# Mutating a minibinder against an Aerococcus pathogenicity island protein

The target was a pathogenicity island protein from Aerococcus.

Target sequence: MSNQRLIKNEIANKLKELNHLSFCDIEDIFERFEFDFIKVGTGISFPSNPNVILWTGWNSEATTLLVEVIGEYQLSFKSTEKIVYMVDGKVLPMPLARGFEYPYKTEHWLPTIIVPA

Starting binder sequence: DDVLELQAALYFFVNSLDFLSDEDREKILAIVLKMTPDSSREEIKKWMKEIGELFKENHGISPGEFKMMLAKAYKKVMENWPEAEKRVREFLNQ

Folding the sequences together gives this model.
């Protein structure tokens, strides 16, 4: 079983255990599997709304892996409160977004969790 | 100030829980008092893990449940932040 398949399985198992995952929860999985996910200066935006930023600092391999997991397990994004990220000490230094679809002119962070669809 | 918001959320959260023993409440609030604006990501994460493990071990509350309960408390705290800030600052300055 490939390392990426093992990571995807662990993401699915943790989602089953916790009922939600933050990007920090997924980074903990990447670190446990020694998966290189970091690229400074990157952003993951909501599709069709490039100024709604969900997370930052991931390389293309990590982002692709997440997109595949979301598709394979029929997962979705859900907005959440900033404190979900405060508990991991990792909040983004930008204004908070009101929702996925608001057409901001500058980057806004929408604290987001991954949940079953 | 993100740390102050976290401290306020924890303060009001643990003081709202009737099932929490005085001993457990005091342990959690002692951890809250250690937090400062200069605390590292690693320190915050470690302390939050300690608090979450107390809820898991003593009350059977999973880490996921804990985070969502804390998020609900945070939302309520932010509804009247000036009052919540005043009260948590009074607690922190004891």
């Amino acid at each position: 079983m490939s390392n990426q398949r093992l990571i995807k399985n662990e993401i699915a198992n943790k989602l089953k255990e916790l009922n939600h995952l933050s990007f920090c929860d997924i980074e903990d999985i990447f670190e446990r599997f020694e998966f290189d996910f970091i690229k400074v200066g990157t952003g993951i935006s909501f599709p069709s709304n490039p100024n709604v930023i969900l997370w930052t600092g991931w390389n293309s391999e990590a982002t692709t892996l997440l997109v595949e997991v979301i598709g394979e397990y029929q997962l979705s994004f859900k907005s959440t409160e900033k404190i979900v990220y405060m508990v991991d000490g990792k909040v983004l230094p930008m204004p908070l977004a009101r929702g996925f679809e608001y057409p901001y002119k500058t980057e806004h962070w929408l604290p987001t969790i991954i949940v079953p669809a | 100030d993100d740390v102050l918001e976290l401290q306020a959320a924890l303060y009001f959260f643990v003081n709202s829980l009737d099932f929490l023993s005085d001993e457990d409440r005091e342990k959690i609030l002692a951890i809250v008092l250690k937090m400062t604006p200069d605390s590292s990501r690693e320190e915050i994460k470690k302390w939050m893990k300690e608090i979450g493990e107390l809820f898991k071990e003593n009350h059977g509350i999973s880490p996921g449940e804990f985070k969502m309960m804390l998020a609900k408390a945070y939302k309520k705290v932010m509804e009247n932040w000036p009052e919540a800030e005043k009260r948590v600052r009074e607690f922190l300055n004891q």

Every structure and binding effect described here was computed, not measured.

## Glu5Pro

Proline in place of the binder's Glu5 greatly weakened predicted binding. The glutamate, in helix 1, had formed a salt bridge with target Lys82 and rested against Met86, whereas proline only grazed Met86. Lacking a backbone amide hydrogen, proline may also have disturbed the helix. The starting design remained the baseline.

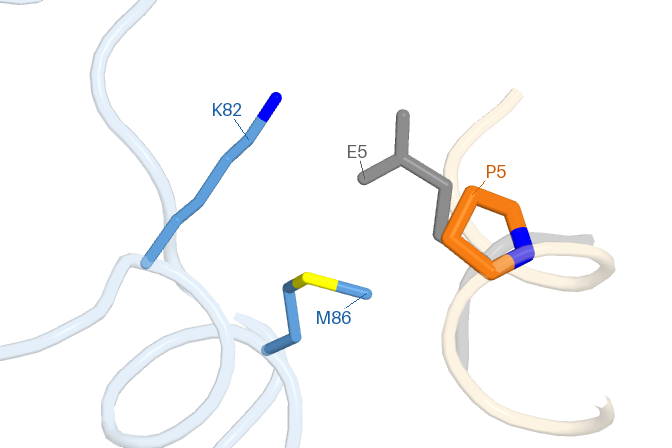
Glu5Pro beside target Lys82 and Met86, with the old side chain gray, the new one orange and target residues blue. Dashes in these pictures mark polar contacts in a single prediction; the text goes by what most predictions agree on, which may be fewer bonds.

## Arg41Val, Pro63Val, Tyr74Trp and Lys75Tyr

This variant carried valine in place of both Arg41 and Pro63, tryptophan in place of Tyr74 and tyrosine in place of Lys75. Predicted affinity worsened sharply. Val41 kept target Gly89 but lost Lys90 and arginine's hydrogen bond to the Asp88 backbone. In helix 4, Trp74 lost target Met86, Tyr75 scarcely reached Glu81, and position 63 stayed outside the interface. The baseline was retained.

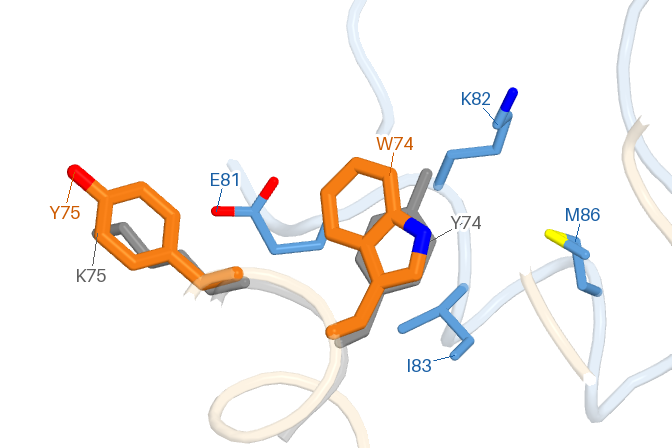
Tyr74Trp and Lys75Tyr with target Glu81, Lys82, Ile83 and Met86.

## Glu5Gln

Glutamine in place of Glu5 left predicted affinity about the same. It gave up the salt bridge to target Lys82 but still lay against Met86, suggesting that a neutral side chain of similar shape could do without the charge. The mutation was not adopted.

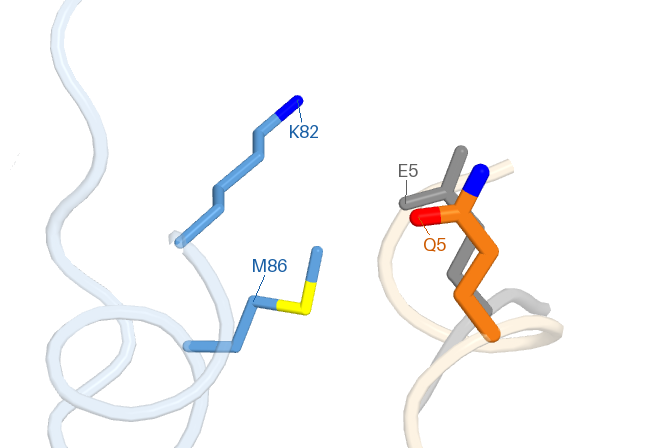
Glu5Gln with target Lys82 and Met86.

## Asp2Ile, Glu5Asp, Arg41Lys and Ala71Phe

With isoleucine in place of Asp2, aspartate in place of Glu5, lysine in place of Arg41 and phenylalanine in place of Ala71, computed affinity fell steeply. Both salt bridges to target Lys82 disappeared, and Lys41 hydrogen-bonded to the target backbone at Val91 instead of Asp88. Ile2 and Phe71 both reached target Ile83, but binder Met68, Leu70 and Tyr74 lost contacts. The added bulk may have shifted the binder, and the variant was dropped.

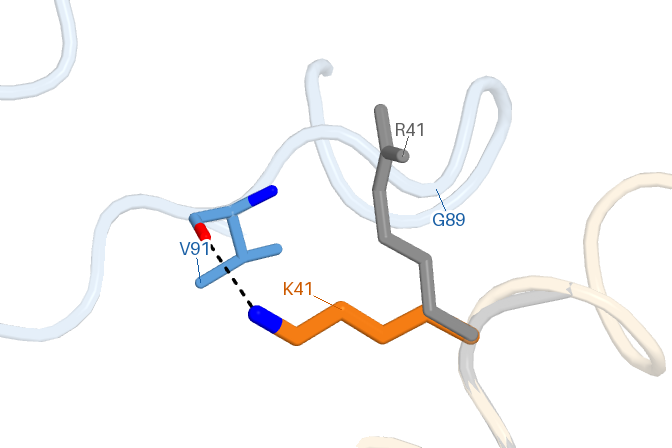
Arg41Lys with target Gly89 and Val91, the old binder laid onto the new pose.

## Tyr74Phe

When phenylalanine was introduced in place of Tyr74, predicted binding hardly changed. The ring still met target Glu81, Ile83 and Met86 and added Lys82, so the hydroxyl appeared dispensable. Elsewhere, binder Met68 gained target Ile113 and binder Glu5 lost Met86. The baseline kept tyrosine.

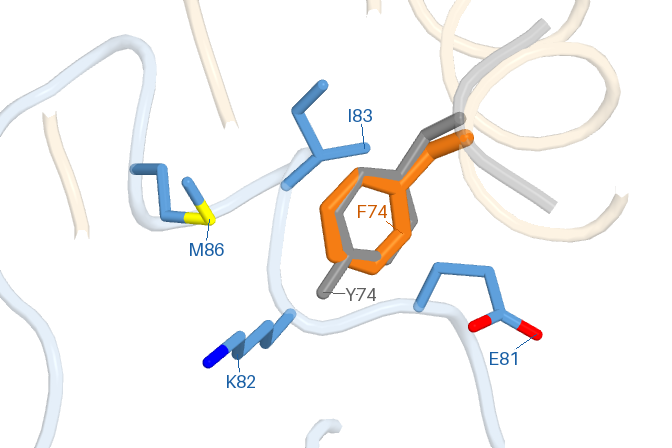
Tyr74Phe with target Glu81, Lys82, Ile83 and Met86.

## Glu5Gln, Lys45Arg, Lys67Phe and Tyr74Ala

For glutamine in place of Glu5, arginine in place of Lys45, phenylalanine in place of Lys67 and alanine in place of Tyr74, predicted binding was far lower. The variant could not be placed reliably on the target and was discarded. In the baseline, Lys45 and Lys67 paired with target Asp28 and Asp25, respectively. Removing the charge at 67 and the ring at 74 were plausible causes, though neither was isolated.

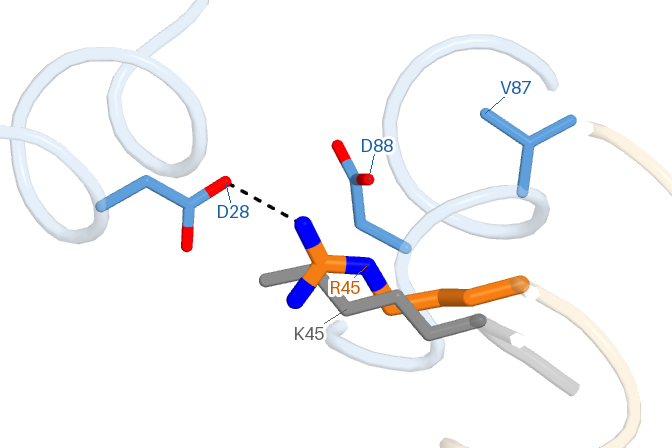
Lys45Arg with target Asp28, Val87 and Asp88.

## Asp2Lys, Glu5Arg, Met48Ile and Lys75Ala

Lysine in place of Asp2, arginine in place of Glu5, isoleucine in place of Met48 and alanine in place of Lys75 together weakened predicted binding severely. No dependable arrangement of the complex emerged. Both acidic partners of target Lys82 had become positive, so repulsion may have contributed. The baseline stood.

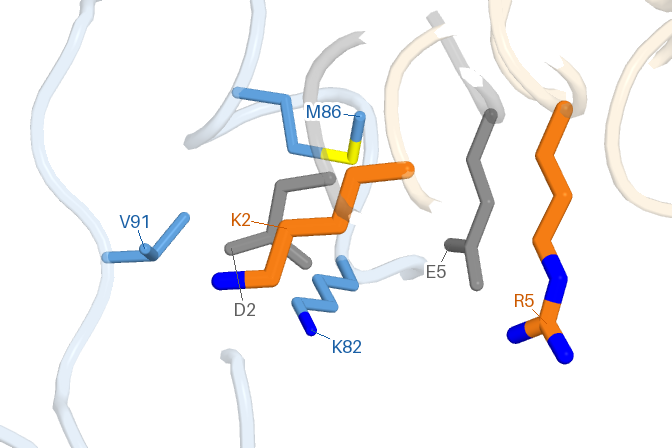
Asp2Lys and Glu5Arg with target Lys82, Met86 and Val91.

## Asp2Asn, Arg41Gln, Ile44Ala and Leu70Ile

The next variant had asparagine in place of Asp2, glutamine in place of Arg41, alanine in place of Ile44 and isoleucine in place of Leu70. Modelled affinity worsened. Asn2 held target Lys82 by a hydrogen bond instead of a salt bridge, and Gln41 bonded to the backbone of target Lys90 and Val91 instead of Asp88. The short Ala44 lost target Gly89, while Ile70 kept Ile83. The new bonds apparently did not offset the losses, and nothing was carried forward.

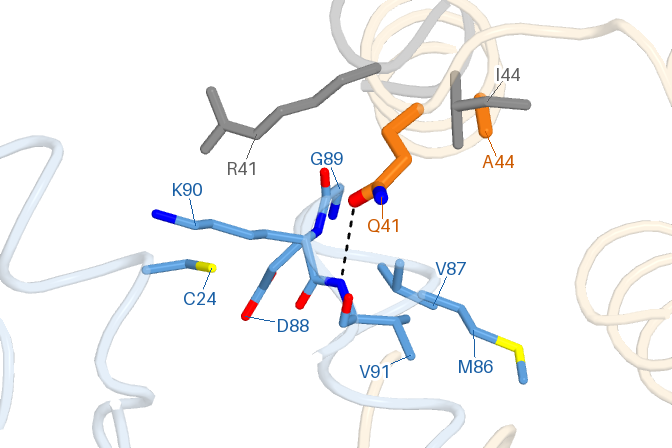
Arg41Gln and Ile44Ala with target Cys24 and Met86 through Val91.

## Leu6Phe, Ala9Ser, Met68Leu and Leu70Phe

Phenylalanine in place of both Leu6 and Leu70, serine in place of Ala9 and leucine in place of Met68 badly compromised predicted affinity. Both rings retained target Ile83 and reached Val87, Leu68 stayed on target His20, and Ser9 had no lasting contact. However, binder Arg41 lost its bond to the target Asp88 backbone. Two larger side chains around Ile83 may have altered the fit despite touching more of the target. The variant was set aside.

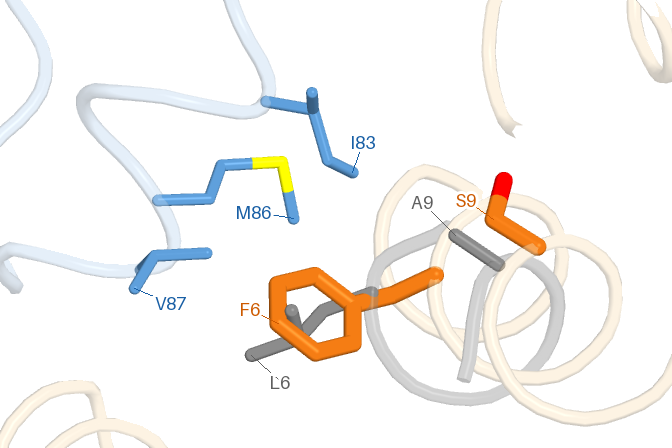
Leu6Phe and Ala9Ser with target Ile83, Met86 and Val87.

## Lys75Ala

With alanine in place of Lys75, computed affinity was essentially flat. The lysine had leaned on target Glu81 without forming a salt bridge, and alanine barely reached it. That contact seemed to contribute little. The baseline kept lysine.

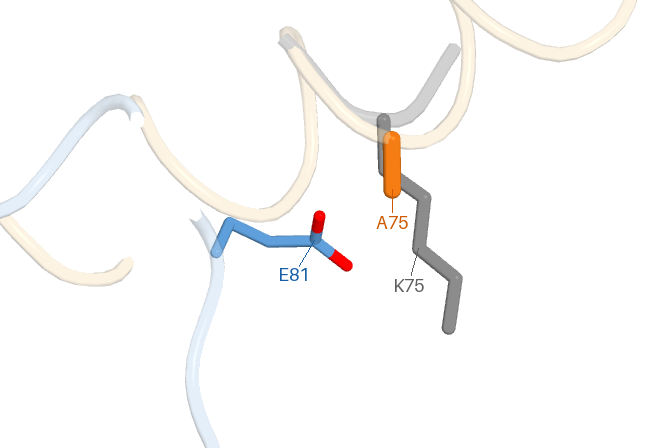
Lys75Ala with target Glu81.

## Met48Gly, Lys67Glu, Met68Gln and Lys75Arg

When the binder received glycine in place of Met48, glutamate in place of Lys67, glutamine in place of Met68 and arginine in place of Lys75, predicted binding weakened greatly. Glu67 hydrogen-bonded to target His20 but set a negative charge beside Asp25, the lysine's former partner. Gly48 and Gln68 only brushed target Val87 and His20. Repulsion and thinner packing probably outweighed gains such as a salt bridge from Arg75 to target Glu81. The baseline was unchanged.

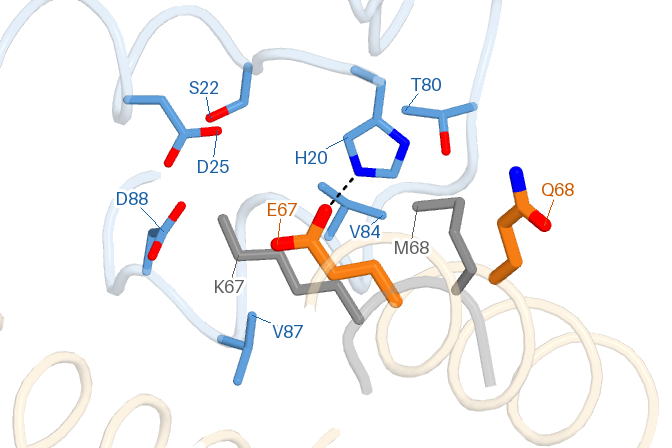
Lys67Glu and Met68Gln with target residues including His20, Asp25 and Asp88.

## Asp2Glu, Ala9Ile, Arg41Phe and Lys67Asp

For glutamate in place of Asp2, isoleucine in place of Ala9, phenylalanine in place of Arg41 and aspartate in place of Lys67, modelled binding was much lower. Positions 2 and 67 lost their salt bridges to target Lys82 and Asp25, turning to Val91 and His20. Ile9 settled against target Ile83, but the Phe41 ring could not replace arginine's hydrogen bond. The lost polar pairings were a likely cost, and the variant was not kept.

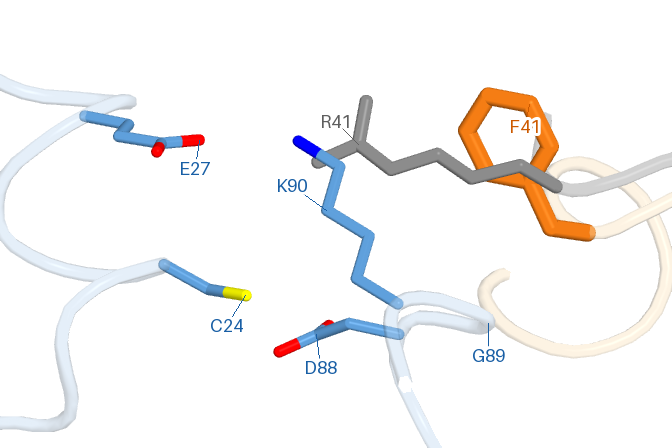
Arg41Phe with target residues including Asp88, Gly89 and Lys90.

## Glu5Arg

The effect of arginine in place of Glu5 was a large weakening of predicted binding. Arg5 held neither target Lys82 nor Met86, although binder Asp2 picked up Met86. Since glutamine had been tolerated, the missing salt bridge was an insufficient explanation, and a bulky positive group near Lys82 seemed the likelier problem. Glutamate stayed.

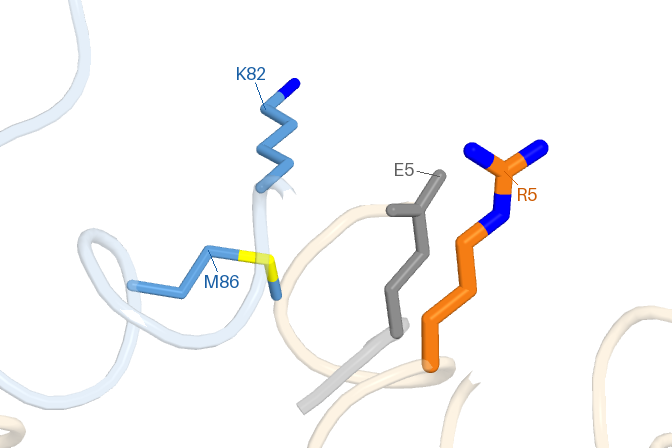
Glu5Arg with target Lys82 and Met86.

## Asp1Met, Lys46Ala, Met48Ser and His59Tyr

This variant combined methionine in place of Asp1, alanine in place of Lys46, serine in place of Met48 and tyrosine in place of His59. Predicted affinity improved. Where Asp1 had made no stable contact, the flexible, nonpolar Met1 lay across target Met86, Gly89 and Val91. Ser48, in helix 3, kept contact with target Val87 and added a hydrogen bond to its backbone. Positions 46 and 59 remained off the interface.

These gains apparently outweighed the loss of the Asp2 salt bridge to target Lys82 and the Glu5 contact with target Met86, although no single mutation could be credited. All four entered the new baseline.

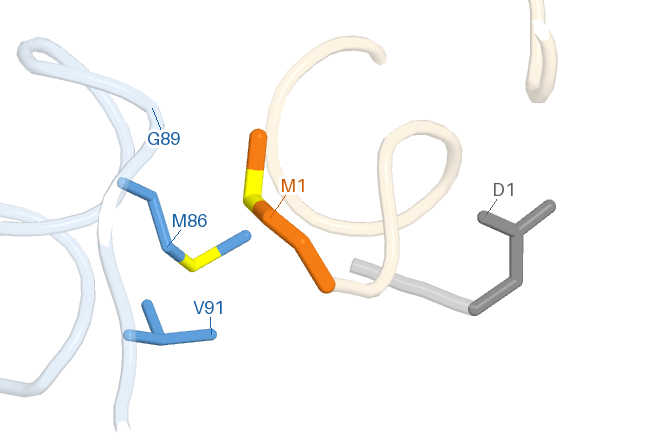
Asp1Met with target Met86, Gly89 and Val91, the old binder laid onto the new pose.

## Thr36Ser

Serine in place of Thr36 roughly preserved the new baseline's predicted affinity. Neither residue engaged the target from this loop position, consistent with the lack of effect. Threonine was retained.

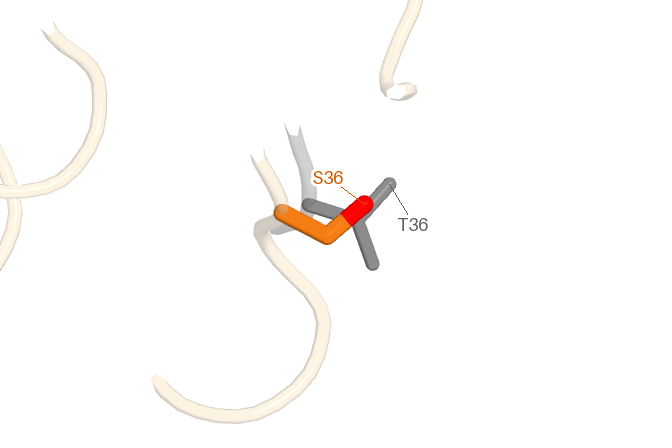
Thr36Ser, with no target residue close enough to be drawn.

## Asp2Glu, Leu6Phe, Arg41His and Ala71Gln

With glutamate in place of Asp2, phenylalanine in place of Leu6, histidine in place of Arg41 and glutamine in place of Ala71, computed affinity dropped sharply. Phe6 and Gln71 touched more of the target, while position 2 remained marginal. However, positions 41 and 48 lost their hydrogen bonds to the target backbone, and binder Lys45 lost its salt bridge to target Asp28. Extra packing again seemed a poor exchange for polar bonds, and the baseline stood.

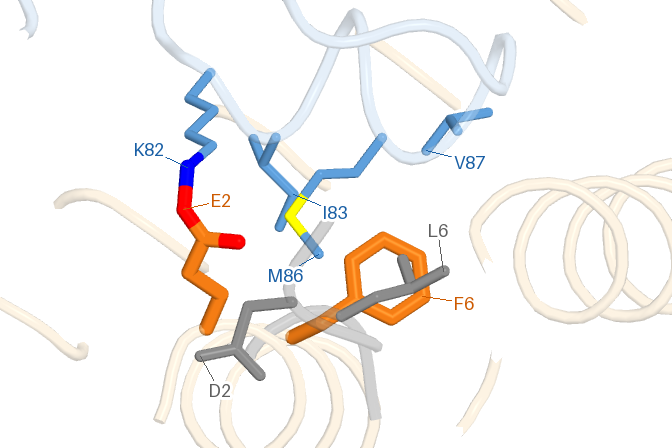
Leu6Phe and Asp2Glu with target Lys82, Ile83, Met86 and Val87.

## Lys67Arg

When arginine was introduced in place of Lys67, predicted binding improved. In the baseline, this helix 4 lysine had paired with target Asp25 and Asp88. Arginine kept Asp25 and added a hydrogen bond to target His20, while binder Lys45 took up the salt bridge to Asp88. The broad guanidinium group, with several hydrogen-bond donors, probably suited this polar patch better than lysine's single amine. This variant became the baseline.

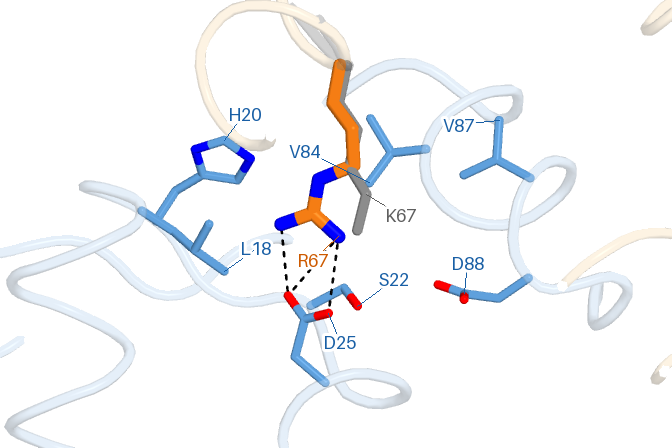
Lys67Arg with target residues including His20, Asp25 and Asp88.

## Ala9Glu, Arg41Gln, Lys45Asn and Tyr74Ile

For glutamate in place of Ala9, glutamine in place of Arg41, asparagine in place of Lys45 and isoleucine in place of Tyr74, predicted binding was far lower. The modelled complex was too uncertain to show new contacts. The mutations removed the charge facing target Asp28 and Asp88, took away the ring at 74 and put an acid where alanine had bordered target Ile83. Any of these could have mattered, and none was kept.

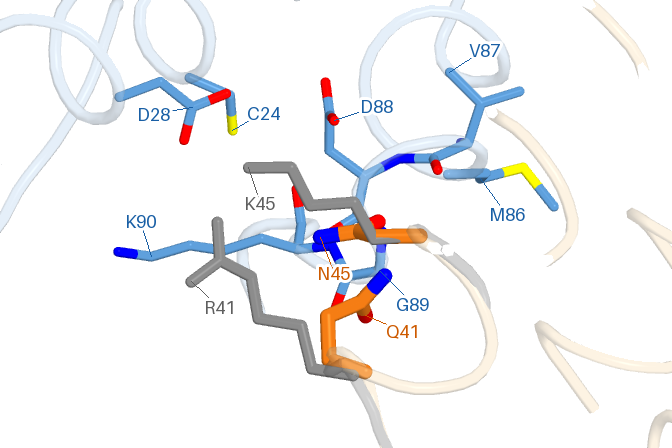
Lys45Asn and Arg41Gln, laid onto the earlier design's pose, with target residues including Asp28 and Asp88.

## Leu6Phe, Ala9Pro, Ile44Leu and Lys75Leu

Phenylalanine in place of Leu6, proline in place of Ala9 and leucine in place of both Ile44 and Lys75 greatly weakened predicted binding. Position 6 moved from target Ile83 to Met86, while Leu44 and Leu75 lay against target Gly89 and Glu81. Binder Arg41 gained a salt bridge to target Glu27, but binder Glu5 and Lys45 lost theirs to Lys82 and Asp88. Proline may have distorted helix 1. The baseline was retained.

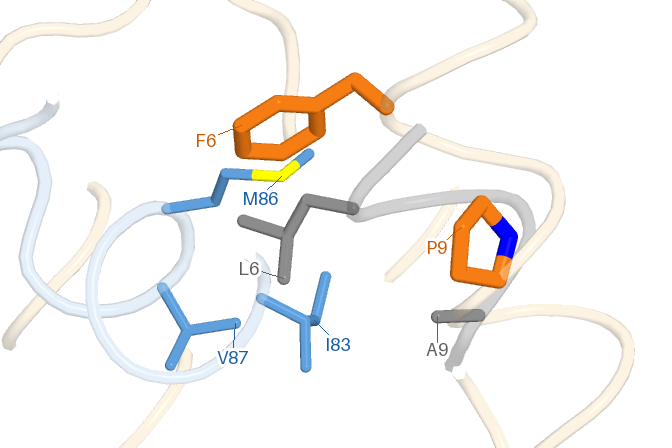
Leu6Phe and Ala9Pro with target Ile83, Met86 and Val87.

## The resulting design and the target's preferences

The best design carried Met1, Ala46, Ser48, Tyr59 and Arg67, and its predicted binding was far better than that of the starting design.

Final binder sequence: MDVLELQAALYFFVNSLDFLSDEDREKILAIVLKMTPDSSREEIKAWSKEIGELFKENYGISPGEFRMMLAKAYKKVMENWPEAEKRVREFLNQ

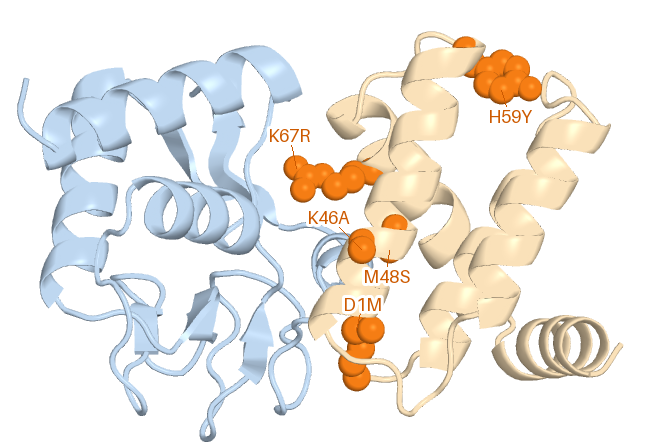
The final complex, with the target pale blue, the binder pale orange and side chains that differ from the start as orange spheres.

The predictions favored positive side chains facing target Asp25, Asp28 and Asp88: lysine at binder position 45 and arginine at 67, the only improvement traced to a single mutation. They also favored designs in which Arg41 and Ser48 hydrogen-bonded to the target backbone at Asp88 and Val87. Around target Ile83 and Met86, the preferred binder offered leucines at 6 and 70, a tyrosine or phenylalanine ring at 74, and a methionine at 1 that extended to Val91. Support for Met1 and Ser48 came only from their shared variant. Position 5 accepted glutamate or glutamine, and position 75 tolerated alanine.

The predictions argued most directly against proline or arginine at 5. Less certainly, because the mutations came in groups, they disfavored acids at 67, replacements for Arg41, nonaromatic residues at 74 and phenylalanine at 6, 70 or 71. Larger side chains that touched more of the target repeatedly lowered predicted affinity in variants that also lost established polar bonds.